# Tuning a nanobody against PqqD

The target is the bacterial pyrroloquinoline quinone biosynthesis peptide chaperone PqqD.

Target sequence: MPDTSATWRPRLASKARLRWDNVEKRHMLVFPEAALLLNETAAEILKLCDGERTVEEIVNTLAHQFVGTDRTLMAEEVMDLLTRIRTRGLLET

Starting nanobody, numbered sequentially rather than by an antibody scheme: EVQLVESGGGLVQAGGSLRLFCAASGFSFSDYAMAWLRQAPGKRREWVALIFVSGNTRYADSVKDRFTISRDNAKNTVSLQMNSLKPEDTAIYFCARVQFGRVILWGQGTQVTVSS

Folding the sequences together gives this model.
Amino acid sequence: MPDTSATWRPRLASKARLRWDNVEKRHMLVFPEAALLLNETAAEILKLCDGERTVEEIVNTLAHQFVGTDRTLMAEEVMDLLTRIRTRGLLET
Amino acid sequence: EVQLVESGGGLVQAGGSLRLFCAASGFSFSDYAMAWLRQAPGKRREWVALIFVSGNTRYADSVKDRFTISRDNAKNTVSLQMNSLKPEDTAIYFCARVQFGRVILWGQGTQVTVSS
């Protein structure tokens, strides 16, 4: 069963939380062992990872929010991030 | 003092090779996708190659298999190896920082001229 933008509904792992860090002025993904500083792109993507939206729906939401973007390249950026976060074990399977 | 500075352009014969370099400063380089774009005289600026945070790459069809984008996060550089150059590759080449498929910063450009 392939993971595609139309079928995959990413959800952050229960151990991971998005937090704002007032010192670095950046969002972080916090889990028991560490925290990852996120750029603004990563933070916006992960806010939408609640298991209710497909990747395609996430991309559509971001395309409306960030007008003037190349939708195909945006989708690739979203998949690039989600794959990296999944490899760290920070998304539900 | 956020900057992207391109170098390595010049005049080269068709079939030849050139390597472009882009030095980045003033921002967290490793956190962003980076790209090369180009603009030929009288044409719109077009993307050429993109390298994601992961290191995965994407190329315009016109340069696929001839150009290679790479990044060195330790040196804050992105480069473009251009092989089998054609006269239609003649353009000003720009290094760019990309966010959501949108160019949000680019340098002044470096001229590449391919003679027949």
């Amino acid at each position: 069963m392939p993971d595609t933008s139309a079928t995959w509904r990413p959800r952050l792992a229960s151990k991971a939380r998005l937090r704002w860090d007032n010192v670095e002025k950046r969002h972080m993904l916090v889990f028991p062992e560490a925290a990852l500083l996120l750029n603004e792109t990563a933070a916006e993507i992960l806010k939408l990872c609640d298991g209710e939206r497909t990747v395609e729906e996430i991309v559509n939401t971001l395309a409306h929010q960030f007008v003037g973007t190349d939708r195909t390249l945006m989708a690739e950026e979203v998949m690039d991030l989600l794959t990296r976060i999944r490899t760290r074990g920070l998304l539900e399977t | 003092e956020v900057q992207l500075v391109e170098s390595g352009g010049g005049l080269v014969q068709a079939g030849g090779s050139l390597r472009l370099f882009c030095a980045a400063s003033g921002f967290s380089f490793s956190d962003y996708a980076m790209a090369w774009l180009r603009q030929a005289p009288g044409k719109r600026r077009e993307w050429v190659a993109l390298i994601f945070v992961s290191g995965n790459t994407r190329y315009a069809d016109s340069v696929k298999d001839r150009f290679t984008i790479s990044r060195d996060n330790a040196k804050n550089t992105v480069s473009l190896q251009m092989n089998s150059l054609k006269p239609e590759d003649t353009a000003i080449y720009f290094c760019a920082r990309v966010q959501f498929g949108r160019v949000i910063l680019w340098g002044q450009g470096t001229q590449v001229t391919v003679s027949s």

All structures and binding effects here are predictions, not measurements, and may be mistaken.

## F52Y

With F52Y, binding is expected to stay level with the starting design, our baseline. In the nanobody's CDR2 loop, Phe52 lies against Glu76, Glu77 and Asp80 on a target helix. Tyrosine keeps those contacts and adds a hydrogen bond to Glu76, perhaps gaining little because water already satisfies that carboxylate. The baseline keeps phenylalanine.

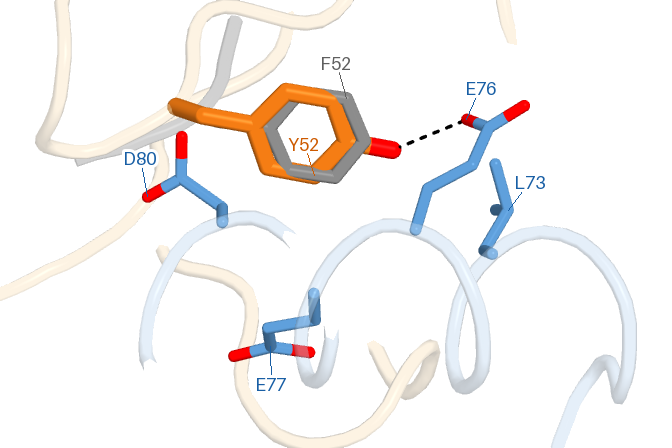
F52Y beside target Leu73, Glu76, Glu77 and Asp80, with the old side chain gray, the new one orange and target residues blue. Only one of the repeated predictions is pictured each time, with dashes for its possible hydrogen bonds; some don't hold up in repeat predictions, and the text doesn't count them.

## S54I

Predicted binding under S54I is impaired. Ser54 in CDR2 hydrogen bonds to the target's Asp80 through both backbone and side chain. Isoleucine has no hydroxyl and is greasy and branched, probably a poor neighbor for a carboxylate. The mutant cannot be placed reliably on the target, and serine stays.

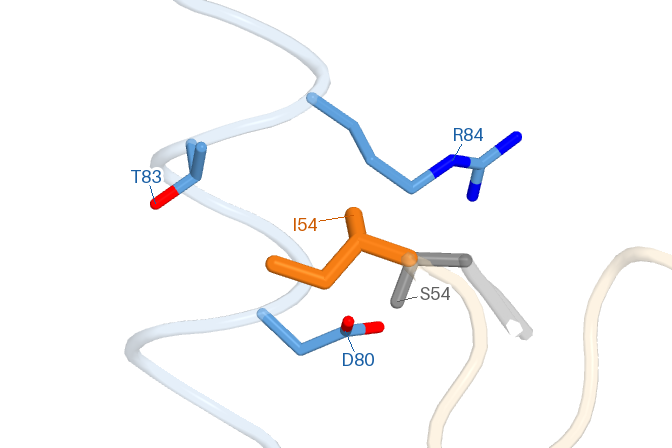
S54I near target Asp80, Thr83 and Arg84.

## L50I/G101F

Binding-wise, L50I/G101F is predicted to be greatly impaired. Leu50 in CDR2 touches the target's Leu73, while Gly101 in CDR3 makes backbone hydrogen bonds to the target's Asp70 and Glu77. A large ring could crowd such a close approach, but the mutant's placement is uncertain and either change could be responsible. Neither is kept.

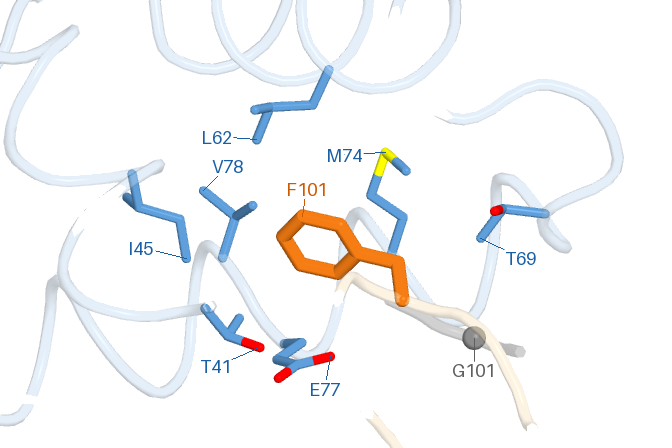
G101F among target Thr41, Ile45, Leu62, Thr69, Met74, Glu77 and Val78.

## N56R/F100W/R102L

Once N56R/F100W/R102L is introduced, binding is expected to fall below the baseline. In CDR2, Asn56 only grazes the target's Asp80. In CDR3, Arg102 rests against the target's Thr69, and Phe100 nestles among its Thr41, Glu44, Leu62, Phe66 and Met74. Tryptophan may be too large there, though no dependable complex emerges to show it. The baseline stands.

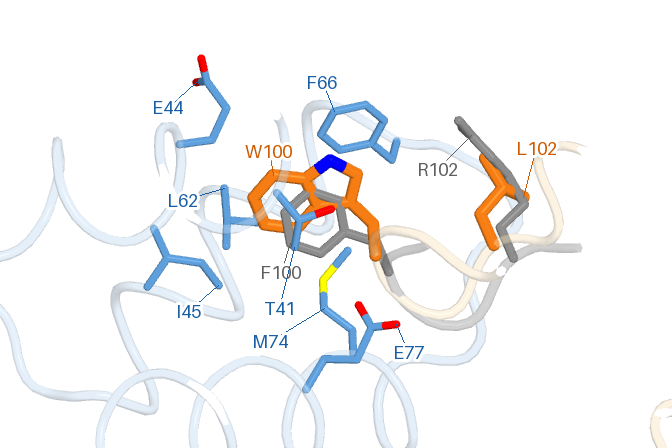
F100W and R102L with target Thr41, Glu44, Ile45, Leu62, Phe66, Met74 and Glu77.

## Y32F/L50A/F100Y

Modelled binding under Y32F/L50A/F100Y is roughly preserved. Without its hydroxyl, CDR1 residue 32 loses a hydrogen bond to the target's Glu40, and the shorter Ala50 hardly reaches the target's Leu73. Tyr100 occupies much the same pocket as phenylalanine, giving up Leu62 but hydrogen bonding to the backbone of Glu40. Losses and gains may cancel, and the mutant is not adopted.

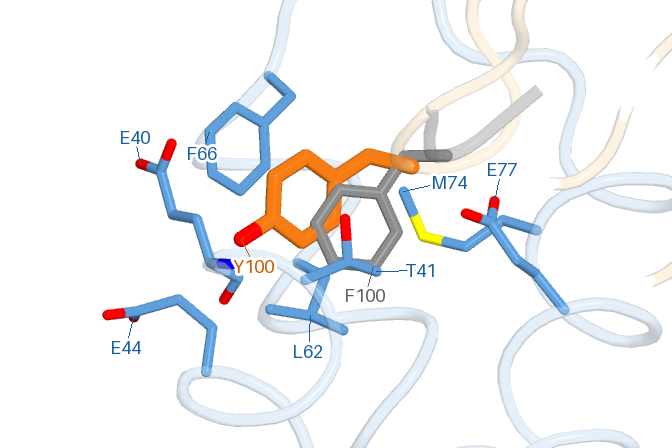
F100Y with target Glu40, Thr41, Glu44, Leu62, Phe66, Met74 and Glu77.

## F100H/G101L/R102S

For binding, F100H/G101L/R102S is a large predicted setback. It rewrites the CDR3 tip, putting a smaller, more polar ring into the Phe100 pocket, adding bulk where Gly101 approaches the target, and shortening the side chain that meets the target's Thr69. Any of these could hurt, and no trustworthy arrangement is found. All are dropped.

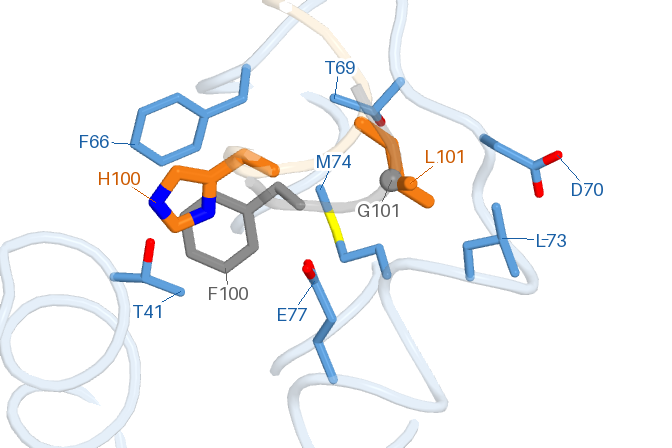
F100H and G101L, laid onto the baseline's pose, with target Thr41, Phe66, Thr69, Asp70, Leu73, Met74 and Glu77.

## L50F/F52I/Q99F

With L50F/F52I/Q99F, binding is expected to decrease. Gln99 in CDR3 leans on the target's Glu40 and hydrogen bonds to its Thr41, a bond phenylalanine's side chain cannot make. The CDR2 changes add bulk beside the target's Leu73 and remove the flat ring at 52. The mutant docks too uncertainly to separate these effects and is set aside.

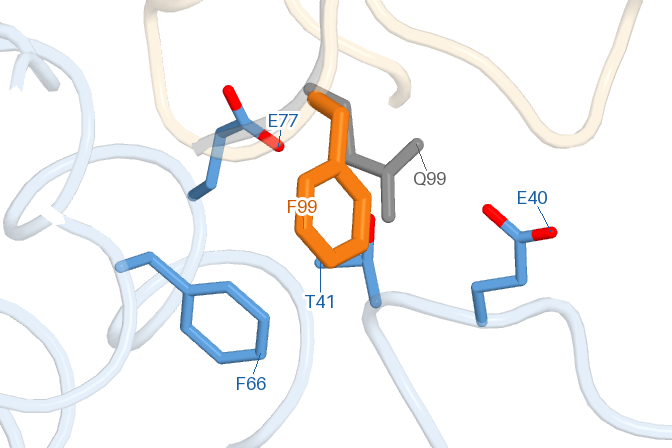
Q99F near target Glu40, Thr41, Phe66 and Glu77.

## Q99E/F100K

Predicted binding under Q99E/F100K is improved. Lys100 gives up much of the phenylalanine's pocket, but its long chain still touches the target's Phe66 and its amine forms a salt bridge with the target's Glu40. Glu99 loses glutamine's hydrogen bond and only brushes the target.

Elsewhere, nanobody Phe52 and Val98 pick up the target's Leu73, while Tyr32 loses its bond to Glu40. The salt bridge may help, but neither change is tested alone. This mutant becomes the baseline.

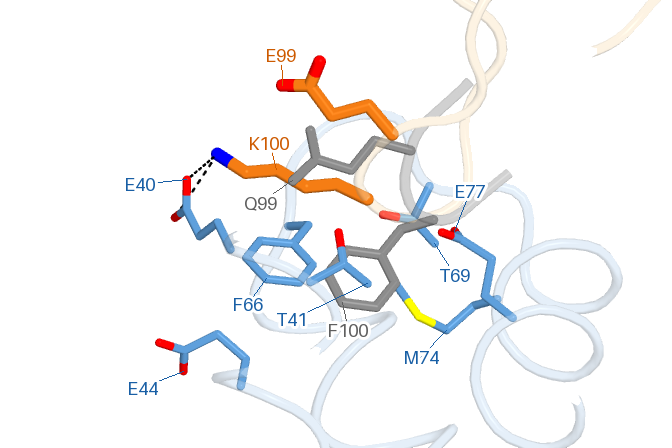
F100K and Q99E with target Glu40, Thr41, Glu44, Phe66, Thr69, Met74 and Glu77.

## K100F/G101A

Binding-wise, K100F/G101A is predicted to be impaired. Phe100 returns to the hydrophobic pocket, reaching the target's Ile45, Leu62 and Met74, and Ala101 adds contact with the target's Leu73 and Met74. However, the salt bridge to Glu40 goes, as do the Leu73 contacts of nanobody Phe52 and Val98. More nonpolar contact in CDR3 is apparently not enough, and the baseline remains Q99E/F100K.

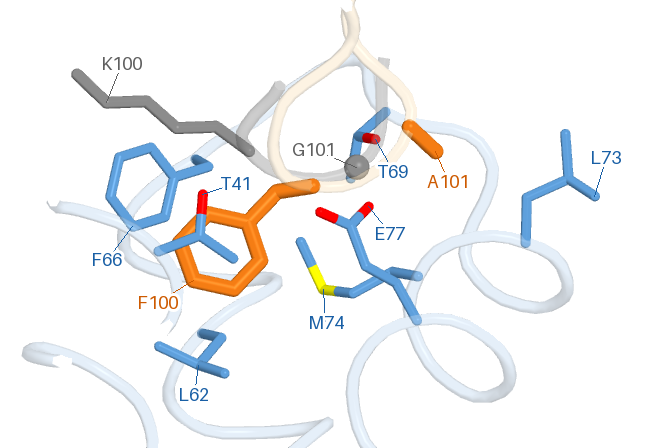
K100F and G101A with target Thr41, Leu62, Phe66, Thr69, Leu73, Met74 and Glu77.

## K100F/G101A/V103P

Once K100F/G101A/V103P is applied, binding is expected to rise above the baseline. Only V103P separates this mutant from the previous one, so proline makes the difference in this setting. Yet Val103 only skims the target's Leu73, and Pro103 has no lasting contact. Proline restricts the backbone, so it may favor a better-fitting CDR3 shape.

Phe100 now sits against the target's Glu40, Thr41, Glu44 and Phe66. Ala101 touches the target's Leu73 and Met74 and keeps the backbone bond to Glu77. Nanobody Tyr32 regains its bond to Glu40, and framework Trp47 reaches Leu73. The new baseline is the starting design plus Q99E/G101A/V103P.

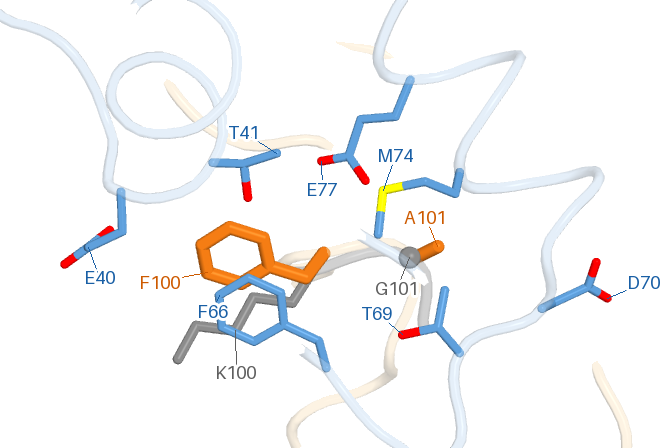
K100F and G101A with target Glu40, Thr41, Phe66, Thr69, Asp70, Met74 and Glu77.

## Y32L

Modelled binding under Y32L is weakened. Leucine still touches the target's Asn39 but cannot hydrogen bond to Glu40, and nanobody Leu50 loses contact with the target's Leu73. Earlier mutants lost that hydrogen bond without an overall penalty, so the aromatic ring may matter more than the hydroxyl. Tyrosine stays.

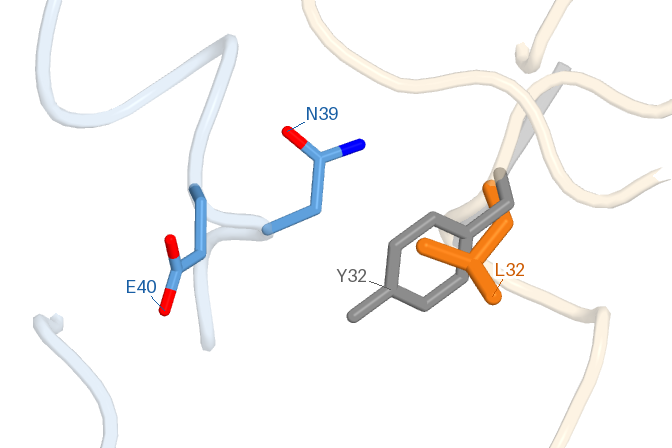
Y32L beside target Asn39 and Glu40.

## Y32D/E99Q/F100R

For binding, Y32D/E99Q/F100R is predicted to be far worse. Gln99 removes a negative charge close to the target's Glu40, but Asp32 brings in another and sacrifices the ring. Arg100 is positive like the lysine accepted earlier, though with a broader tip. No convincing complex forms, so the cause stays open and the baseline holds.

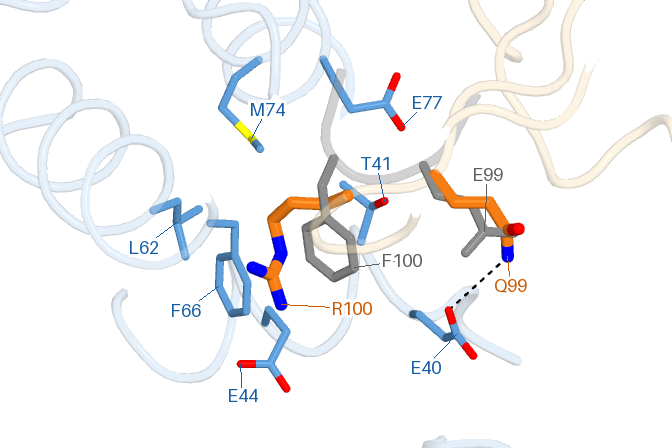
F100R and E99Q with target Glu40, Thr41, Glu44, Leu62, Phe66, Met74 and Glu77.

## D31N/Y32K

With D31N/Y32K, binding is expected to drop sharply. Asp31 in CDR1 forms a salt bridge with the target's Arg26 and a backbone bond to its Asn39. Asparagine lacks the charge for that bridge, while Lys32 removes the neighboring ring. Both losses may contribute, though the mutant's position is unresolved. Neither change is retained.

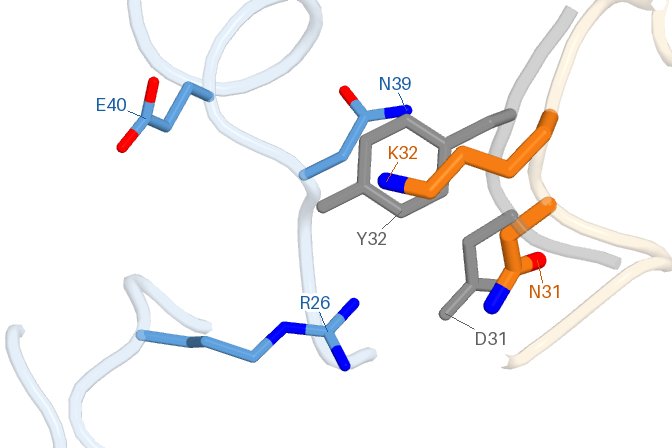
D31N and Y32K near target Arg26, Asn39 and Glu40.

## F52N

Predicted binding under F52N is severely impaired, and the nanobody no longer finds a clear seat. A polar amide might seem suited to the target's Glu76, Glu77 and Asp80. But since tyrosine is tolerated and asparagine is not, this spot appears to need a broad ring lying across those side chains. Phe52 remains.

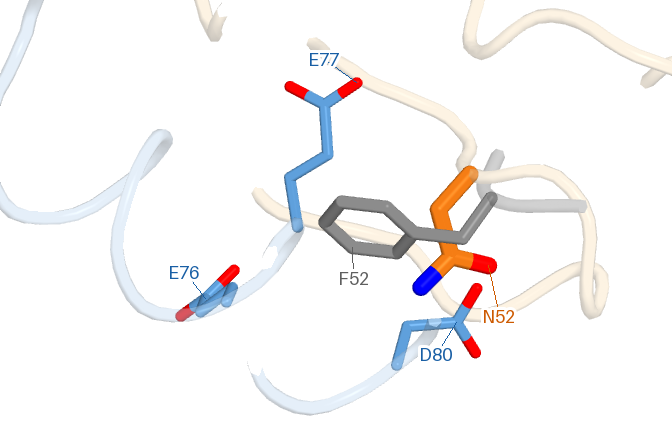
F52N beside target Glu76, Glu77 and Asp80.

## S54Q/F100E

Binding-wise, S54Q/F100E is predicted to lose a great deal. Glutamine lengthens the small serine that sits by the target's Asp80 and Arg84. Glu100 replaces a ring with a negative charge beside the target's Glu40 and Glu44, inviting repulsion. Without a credible binding geometry, these remain hypotheses. The mutant is discarded.

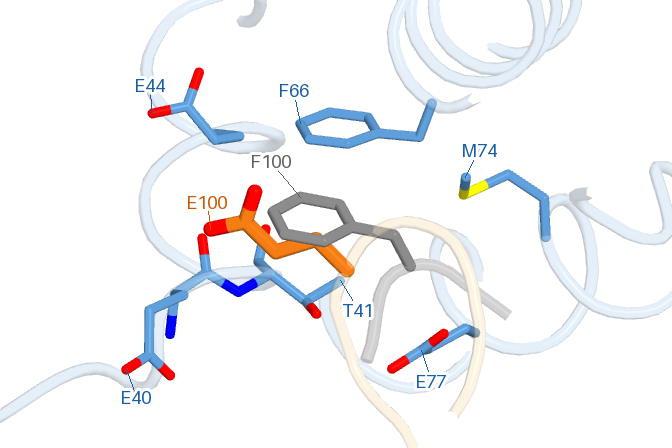
F100E, laid onto the baseline's pose, with target Glu40, Thr41, Glu44, Phe66, Met74 and Glu77.

## F52L/V53T

Once F52L/V53T is made, binding is expected to decrease steeply. Leu52 still meets the target's Glu76 and Asp80 but no longer reaches Glu77. Thr53 trades valine's contact with the target's Arg84 for a hydrogen bond to Asp80. The new bond seemingly cannot repay the lost packing, though the changes are not separated. The baseline is unchanged.

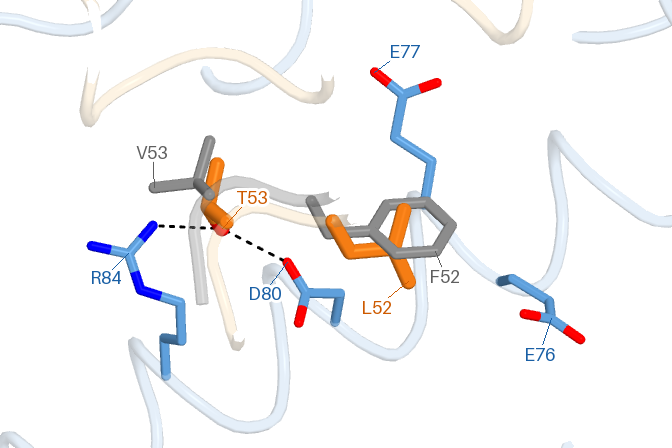
F52L and V53T with target Glu76, Glu77, Asp80 and Arg84.

## V53I/A101L

Modelled binding under V53I/A101L is badly impaired, with no well-defined complex. Isoleucine slightly enlarges the side chain against the target's Arg84, while leucine adds much more bulk where Ala101 meets the target's Leu73 and Met74. Crowding at 101 would fit the earlier phenylalanine and leucine mutants, although each carried other changes. Both are left out.

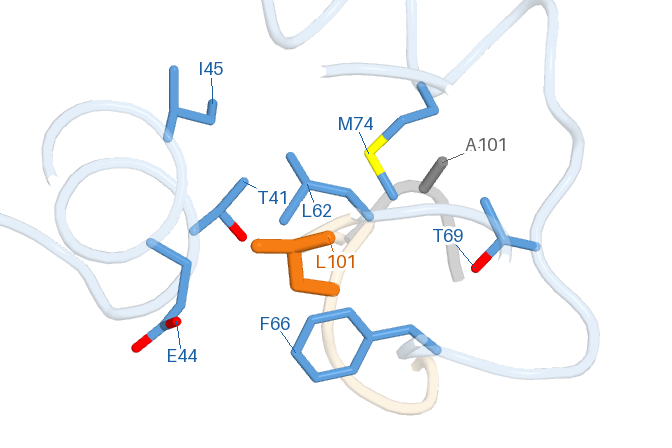
A101L, laid onto the baseline's pose, with target Thr41, Glu44, Ile45, Leu62, Phe66, Thr69 and Met74.

## A33N

For binding, A33N is a predicted improvement. Ala33 in CDR1 has no consistent contact, whereas asparagine reaches far enough to donate a hydrogen bond to the target's Glu77. Nanobody Ser54 loses its backbone bond to the target's Asp80 but keeps the side-chain one. The gain plausibly comes from giving Glu77 a polar partner at a previously unused position. A33N joins the baseline.

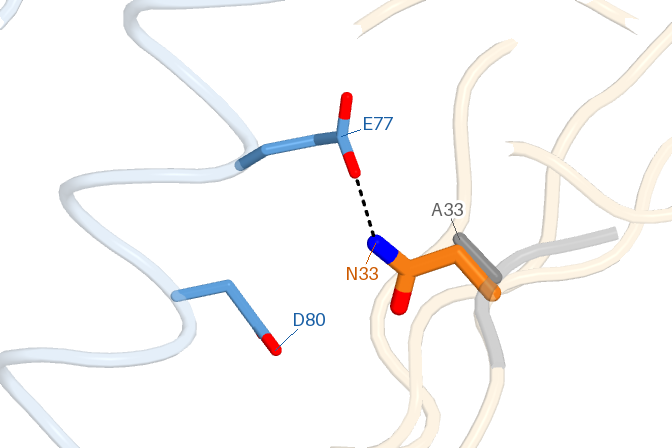
A33N near target Glu77 and Asp80.

## L50E/F100I

With L50E/F100I, binding is expected to fall far below the baseline. Glu50 puts a charge where leucine meets the target's nonpolar Leu73, on an already acidic helix. Ile100 swaps the ring against the target's Phe66 for a shorter, branched side chain. Either could be costly, and the mutant has no reliable placement. It is not kept.

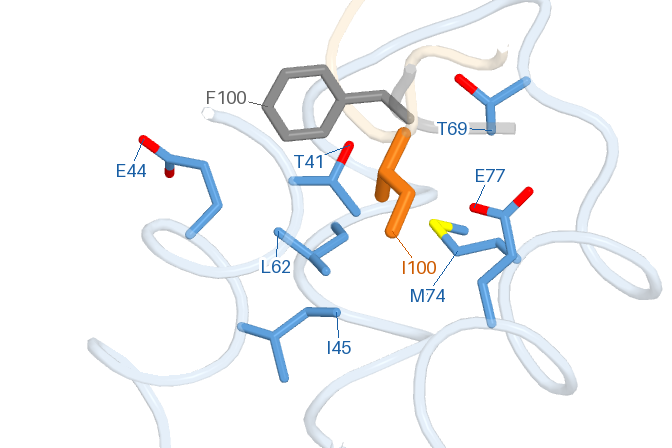
F100I with target Thr41, Glu44, Ile45, Leu62, Thr69, Met74 and Glu77.

## The resulting design

The best design is A33N/Q99E/G101A/V103P. It is predicted to bind far better than the starting nanobody, and its interface is modelled with confidence.

Final sequence: EVQLVESGGGLVQAGGSLRLFCAASGFSFSDYNMAWLRQAPGKRREWVALIFVSGNTRYADSVKDRFTISRDNAKNTVSLQMNSLKPEDTAIYFCARVEFARPILWGQGTQVTVSS

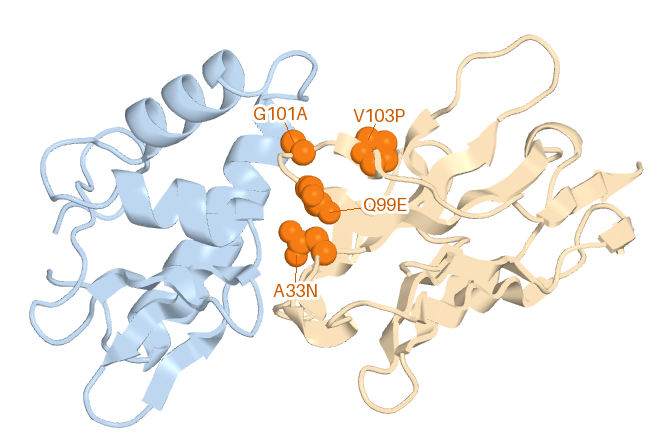
The whole final complex, with the target pale blue, the nanobody pale orange and side chains that differ from the start as orange spheres.

## What PqqD wants from a binder

Along the target helix running from Leu73 to Arg84, the predictions favor nonpolar packing flanked by polar partners. Nanobody Trp47, Leu50 and Phe52 gather around Leu73, and position 52 does best with phenylalanine or tyrosine. Val53 rests against Arg84. The helix's acids are met by Asn33 at Glu77, the small hydroxyl of Ser54 at Asp80, and a salt bridge from Arg58 to Glu76.

In CDR1, the favored design keeps Asp31 opposite the target's Arg26 and an aromatic ring at 32 beside its Asn39.

In CDR3, position 100 needs to reach the target's Thr41 and Phe66. Phenylalanine does so in the best design, and tyrosine and lysine manage in other combinations. The predictions favor a small residue at 101, with its backbone bonded to the target's Glu77, and proline at 103 alongside Phe100 and Ala101. Arg102 contacts the target's Phe66 and Thr69 and bonds to the backbone of Val67. Glu99 remains close to the like-charged target Glu40, so its presence is no proof that it helps.

The predictions argue against removing the ring at 32 or 52, or placing isoleucine at 54. Less certainly, because these changes came with others, they disfavor bulk at 101, loss of Asp31's charge, and acids at 32, 50 or 100.